Nanobody swaps against a Mammaliicoccus sciuri hydrolase

The binder covers a mixed surface of loops, a short strand and neighboring helices on an alpha/beta fold hydrolase from Mammaliicoccus sciuri. It is a nanobody, which starts out meeting this surface with its three CDR loops and some framework residues.

Target sequence: MHSNELKGIFNATGANIYYESKGNGENLLLIHAGIVDSRMWDNEFNLLSEKYRVVRFDLPGFGLSDFTEGSYNYNLIINELLIHLDIHHTHILAASFGGKIALDFYLEKPCKVSEFSAFVSSYKWLECIYFLTKL

Starting nanobody: EVQLVESGGGLVQPGGSLRLSCTASGMISGIIMMGWYRQAPGNQRELAATIDSFGYTAYADSVKGRFTISRDKNTVYLQMNSLKPEDTAVYYCHLMLFRSSSIIDFYWGQGTQVTVSS

Predicted structure:
């Protein structure tokens, strides 16, 4: 198998975060929906790693990441993940709850986000991240 | 300041049913999701069922078709049918909510024991 897969756990502001990286090229960060974990991206992780350096991770409280009761600042966690991986700019692909996280990160750190696409199940009352298709 | 109160666990024979409930009280705003995780002896805590603020649900493969999660405001329920010995575990209620735009708070219940044995 030609592609390499890197897996690890790193500590971000007191929370242990599980991540995986695969592929080479421009960076692509995958942010999972709130009812699952990073494994929702299994197909995309493998497919997109043929063109991108794809990173996926488990948000705090999901999968193999820290789920201790407490408060977590996702902007800091994502920023520290990118620093840990020496990523200065990245595309983001996100789903549902992950789209909200991605948008908040983009609004705080716009210089680190090259392009942004999100799949959002938008209901009711809240502004939601609309599906943005970028090529 | 947020409290989770669980109920509904117990001892049941294989094939039986139980209904778990969990109510969140305190300063509740911005519920992202509620759900149930379970931990069998010697294992890590794992997802059983979850429901988000939009009503979408997810289930572990091992419980699909037998467990049904539902939510009424700050209370989440887990209907567990056709219980098997493999379902024996401590079931923990889980609450995730926004404290602010980038800060998310996690809360866990104390756990309720479900034991399936003859």
């Amino acid at each position: 198998m030609h592609s390499n897969e890197l897996k690890g756990i790193f500590n971000a502001t007191g929370a242990n975060i599980y991540y995986e990286s695969k592929g080479n090229g421009e960076n692509l960060l995958l942010i999972h929906a709130g009812i699952v974990d990073s494994r929702m991206w299994d197909n995309e992780f493998n497919l997109l790693s043929e063109k991108y350096r794809v990173v996926r991770f488990d948000l705090p409280g999901f999968g193999l990441s820290d789920f201790t009761e407490g408060s977590y600042n996702y902007n800091l966690i994502i920023n520290e993940l990118l620093i840990h991986l020496d990523i200065h700019h990245t595309h983001i692909l996100a789903a549902s709850f992950g789209g909200k996280i991605a948008l908040d990160f983009y609004l705080e750190k716009p210089c680190k986000v090259s392009e942004f696409s999100a799949f959002v199940s938008s209901y009711k009352w809240l502004e939601c991240i609309y599906f943005l298709t970028k090529l | 300041e947020v409290q989770l109160v669980e109920s509904g666990g117990g001892l049941v024979q294989p094939g039986g049913s139980l209904r778990l409930s969990c109510t969140a009280s305190g300063m509740i705003s911005g519920i992202i999701m509620m759900g149930w995780y379970r931990q069998a002896p010697g294992n890590q805590r794992e997802l059983a069922a979850t429901i988000d603020s939009f009503g979408y649900t997810a289930y572990a493969d091992s419980v699909k078709g037998r467990f049904t999660i539902s939510r009424d405001k700050n209370t989440v329920y887990l209907q567990m049918n056709s219980l098997k010995p493999e379902d024996t575990a401590v079931y923990y209620c889980h609450l995730m909510l926004f404290r602010s735009s980038s800060i998310i708070d996690f809360y866990w219940g104390q756990g309720t024991q479900v034991t399936v044995s003859s």

Numbering runs sequentially along each chain, without an antibody scheme. All structures and binding outcomes here are computer predictions, not measurements. Each trial is compared with the baseline, the best design so far, and its swaps carry forward only if it becomes the new baseline. Swaps are always in the binder.

1. In CDR3, F106 rests against target P60, G61 and Y72, its backbone hydrogen-bonded to that of target G70. What does F106W do? Prediction: It ranks worse. No reliable pose emerges, so the new contacts are unknown, but the larger ring may not fit this close to the target's backbone.

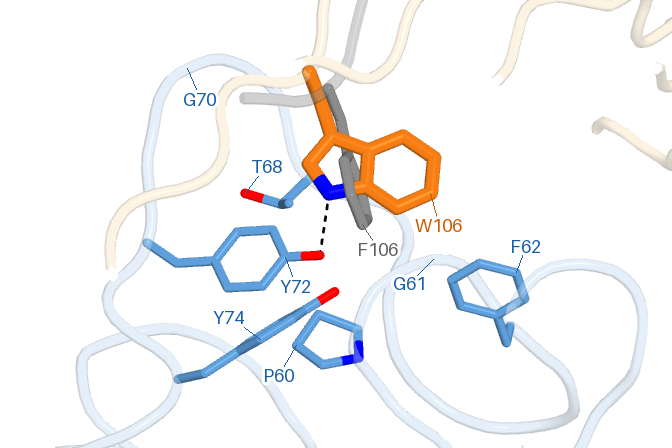
F106W near target P60, G61, G70 and Y72, with the old side chain gray, the new one orange and target residues blue. These views use one predicted model apiece and draw its polar contacts as dashes; some don't hold up in repeat predictions, and the text doesn't count them.

2. Within CDR3, M96 lies against target F62, and R99 grazes target S71. How does M96I+R99Y fare? Prediction: The pair comes out behind, with no dependable pose. Branched isoleucine might fit less easily than flexible methionine, but either swap could be responsible.

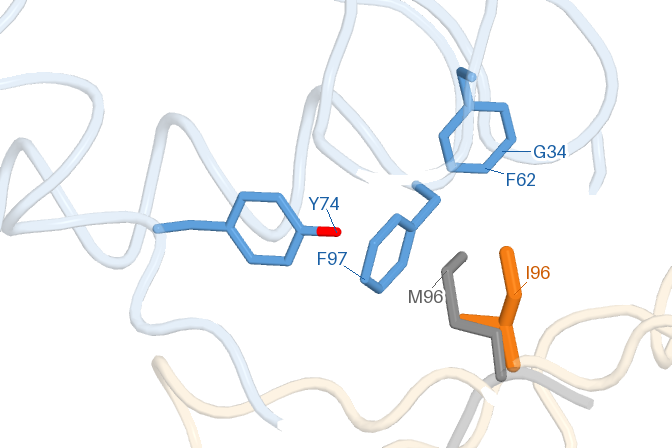
M96I near target G34, F62, Y74 and F97.

3. M33 in CDR1 contacts target G34, I35 and F62, while S53 in CDR2 has no lasting partner. What follows from M33A+S53D? Prediction: The ranking is about the same. A33 only brushes target G34, and D53 makes no steady contact, suggesting that methionine's packing here is dispensable.

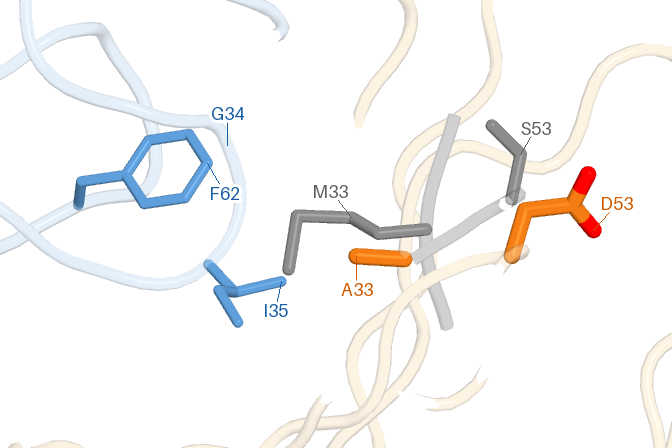
M33A+S53D with target G34, I35 and F62.

4. CDR3 runs along the target strand. S102 bonds backbone to backbone with target Y74 and touches N75; I104 bonds likewise with target Y72 and touches Y74 and F97. What about S102R+I104F? Prediction: This is predicted to be deleterious, and the pose is uncertain. Added bulk could disturb the backbone pairing, though the swaps cannot be separated here.

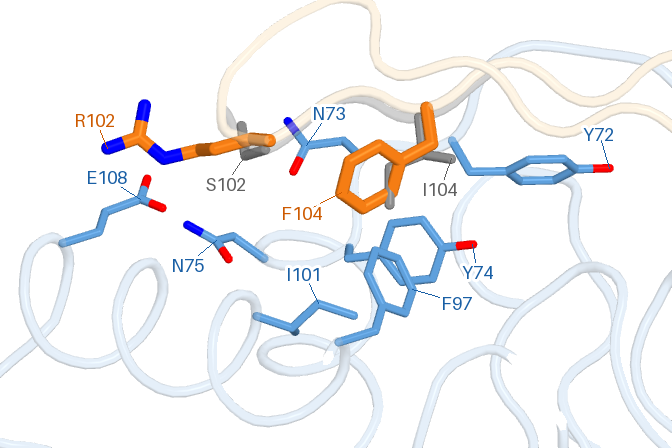
S102R+I104F near target Y72, Y74, N75 and F97.

5. T50 in CDR2 skims target I35, and F98 in CDR3 leans on target F97 and K100. How does T50D+F98G compare? Prediction: It comes out about level. D50 lightly touches target G34 and I35, while G98 has no stable contact. The ring seems nonessential, unless the other swap offsets its loss.

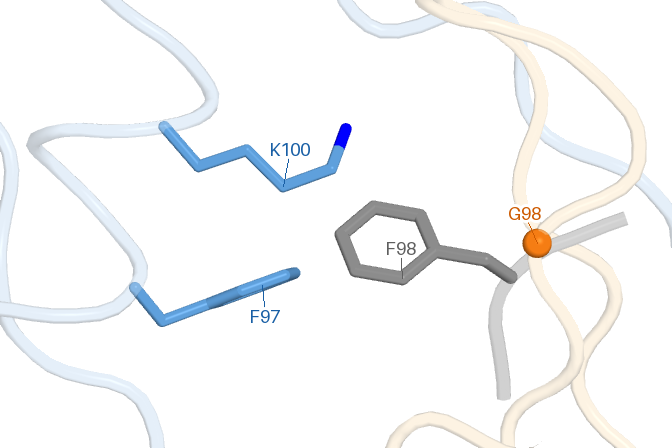
F98G beside target F97 and K100.

6. I104 pairs with the backbone of target Y72 and reaches target Y74 and F97. What does I104V do? Prediction: It ranks better and becomes the baseline. V104 keeps the backbone bond and the Y74 contact but no longer packs against F97. Valine retains the branched shape that suits a strand, and being shorter may let it sit more comfortably.

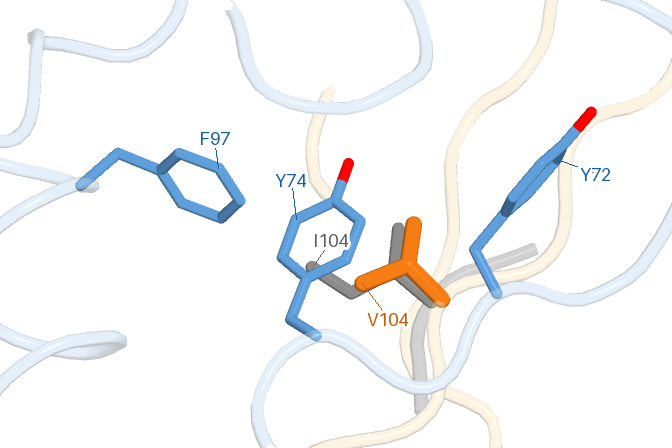
I104V with target Y72, Y74 and F97.

7. I28 in CDR1 has no regular target contact, while F106 sits against target P60, G61 and Y72 and bonds to G70. What comes of I28V+F106V? Prediction: The pair comes out ahead and is carried forward. V106 gives up P60 and G61 but keeps the other links, and binder M96 now reaches target G61. A smaller residue may let CDR3 settle closer. V28 still makes no steady contact, though an indirect contribution remains possible.

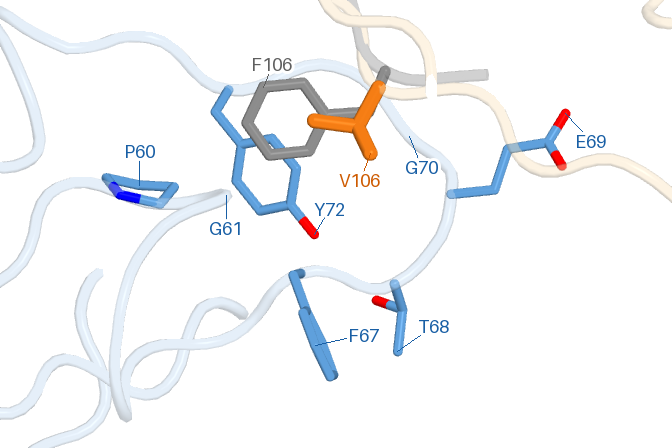
F106V among target P60, G61, G70 and Y72.

8. R99 grazes target S71, while S102 bonds to target Y74 and touches N75. How does R99N+S102R fare? Prediction: It falls far behind. N99 has no steady partner, and R102 loses the backbone bond, only brushing target Y72 through N75 and D104. Binder M96 also loses target G61, and binder F98 loses target I101. The long arginine plausibly displaces the loop, although R99N may share the blame.

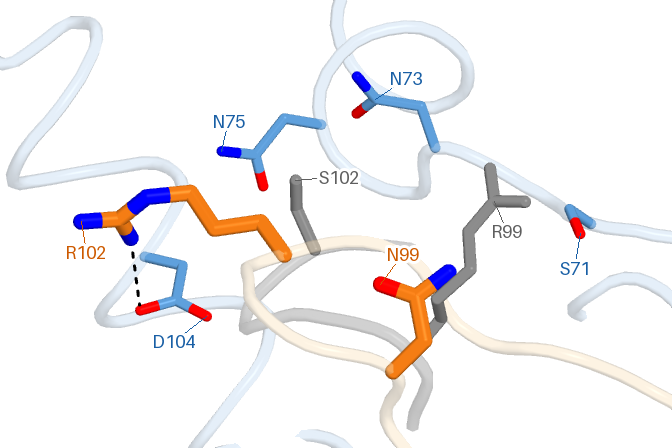
R99N+S102R near target S71, N73, N75 and D104.

9. D52 in CDR2 meets target I35, and the backbone of S101 in CDR3 hydrogen-bonds to target K100. What about D52W+S101Y? Prediction: The design ranks far worse, and no trustworthy pose is found. Either large aromatic might crowd a place that held a small polar residue.

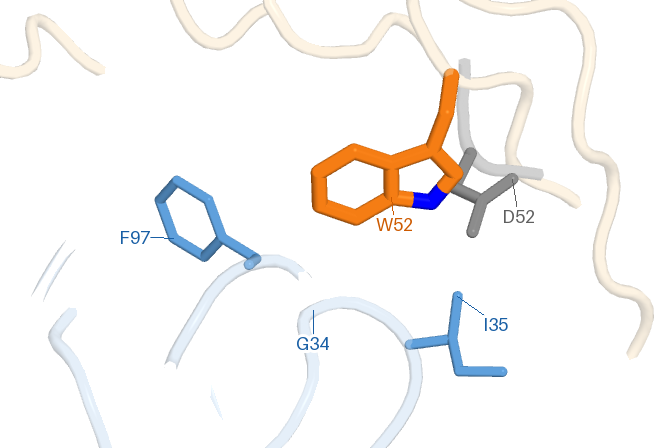
D52W near target G34, I35 and F97.

10. S102 lies against target N75 and pairs with the backbone of target Y74. What does S102M do alone? Prediction: It is strongly deleterious. M102 keeps both links and reaches target E108, but binder M96 and F98 lose target G61 and I101, respectively. A longer side chain in this polar spot seems to gain reach at the expense of the rest of CDR3.

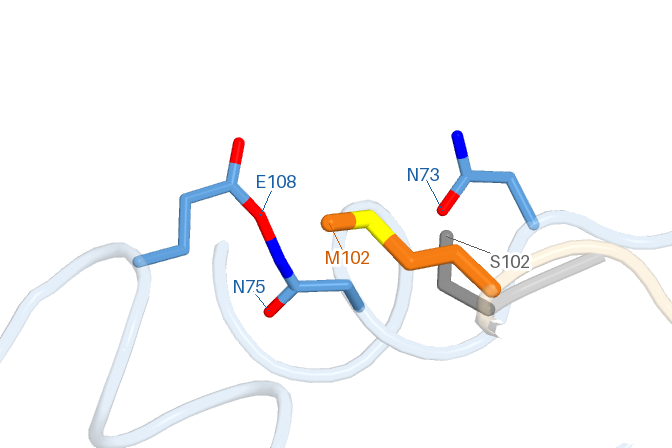
S102M with target N73, N75 and E108.

11. In the baseline, M33 contacts target F62, and Y56 in CDR2 skims target I35 and Y123. What follows from M33Q+Y56N? Prediction: The pair ranks better and becomes the baseline. Q33 still meets F62, while N56 brushes only I35. Polar amides may suit partly exposed positions, but the contacts hardly explain the gain, and neither swap can be credited alone.

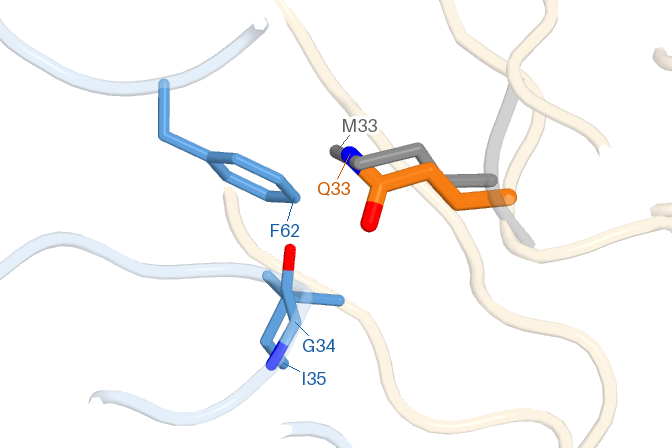
M33Q near target G34, I35 and F62.

12. A58 in CDR2 sits against target I35, while S100 in CDR3 has no lasting contact. How does A58K+S100T compare? Prediction: It comes out far behind. K58 still touches I35, and T100 remains unengaged. In the binder's framework, Y37 loses target F67 and W108 loses its backbone bond to target E69, hinting that the whole nanobody shifts.

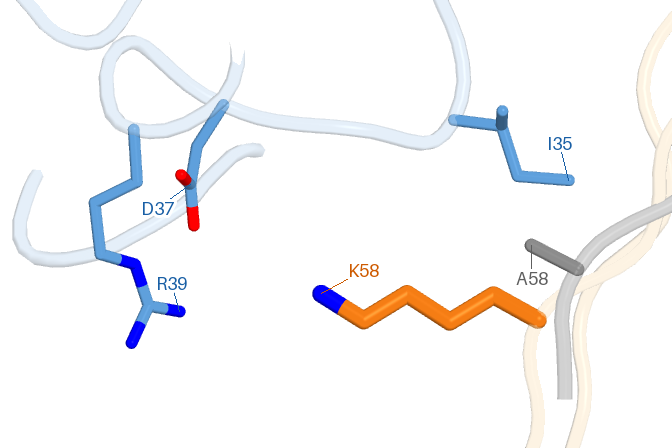
A58K near target I35, D37 and R39.

13. With A58 resting on target I35, what does A58K do by itself? Prediction: It ranks far worse, this time without a reliable pose. Lysine alone is therefore enough for a large predicted loss, probably because a long, charged side chain fits poorly against this hydrophobic residue.

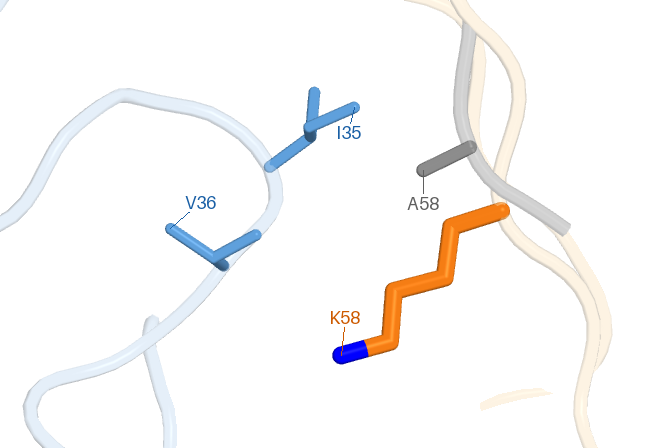
A58K beside target I35 and V36.

14. F54 in CDR2 initially touched target Y123 but has no steady contact in the baseline. What about F54D? Prediction: The swap is neutral. D54 is also unengaged, which likely explains why trading a ring for a charge matters so little.

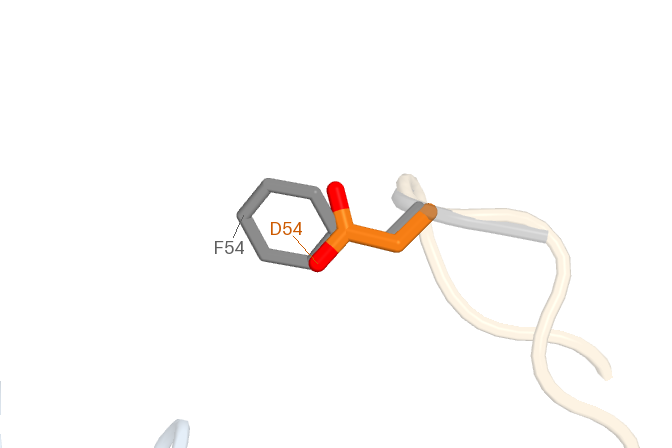
F54D, with no target residue close enough to be drawn.

15. Q33 meets target F62, while S102 bonds to target Y74 and touches N75. How does Q33I+S102T fare? Prediction: The pair is strongly deleterious. Both positions keep their contacts, with I33 adding target G34 and T102 adding target D104. Binder S101 now packs against target K100, but binder I32, T50 and F98 lose target F97, I35 and K100, respectively. Even an extra methyl at 102 may be too much, though Q33I could contribute.

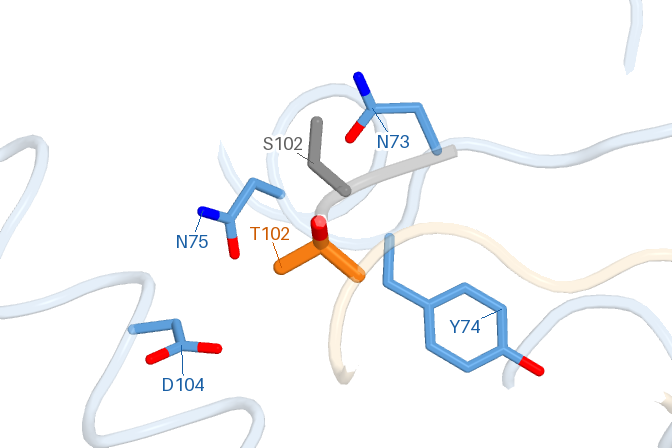
S102T among target N73, Y74, N75 and D104.

16. T57 in CDR2 grazes target I35, while V106 touches target E69 and Y72 and bonds to G70. What comes of T57H+V106H? Prediction: It lands far behind. H57 still grazes I35; H106 loses E69 but hydrogen-bonds to target Y74. Binder I32 and D52 gain target W125, and binder D105 packs against target S71. However, binder M96 loses target G61, F98 loses target I101, and W108 loses its backbone bond to target E69. A ring at 106 may again hinder seating, although T57H is not ruled out.

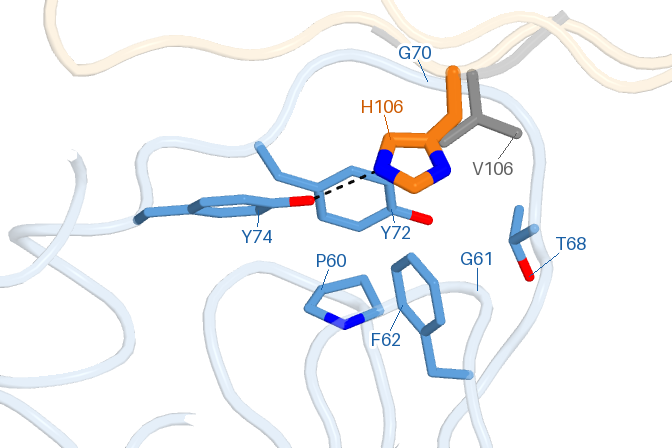
V106H near target G61, G70, Y72 and Y74.

The best design comes from trial 11 and carries I28V+M33Q+Y56N+I104V+F106V. It ranks far better than the start, with a confidently predicted interface.

Final nanobody: EVQLVESGGGLVQPGGSLRLSCTASGMVSGIIQMGWYRQAPGNQRELAATIDSFGNTAYADSVKGRFTISRDKNTVYLQMNSLKPEDTAVYYCHLMLFRSSSIVDVYWGQGTQVTVSS

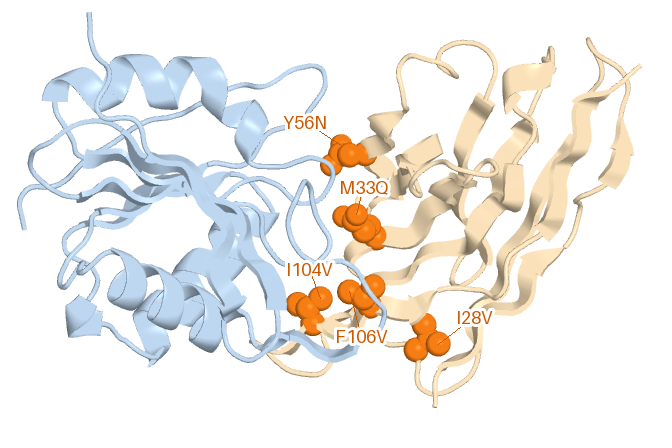
The final complex, with the target pale blue, the binder pale orange and side chains that differ from the start as orange spheres.

The predictions favor a CDR3 laid closely along the target strand, with binder 102, 104 and 106 bonding to the backbones of target Y74, Y72 and G70. Serine is preferred at 102 and compact valine at 104 and 106, though the evidence at 106 includes a second swap. Around this core, binder M96 covers target G61 and F62, D105 bonds to target S71, and framework Y37 and W108, both untested, rest on target F67. Target I35 is best met by a small residue, alanine, at binder 58.

Glutamine at binder 33 and asparagine at 56 are favored as a pair, while the rings at 54 and 98 appear dispensable. The predictions argue most clearly against lysine at 58, methionine at 102 and tryptophan at 106, and paired swaps suggest avoiding other enlargements along the strand. A new local contact does not appear to repay a poorer fit across the interface.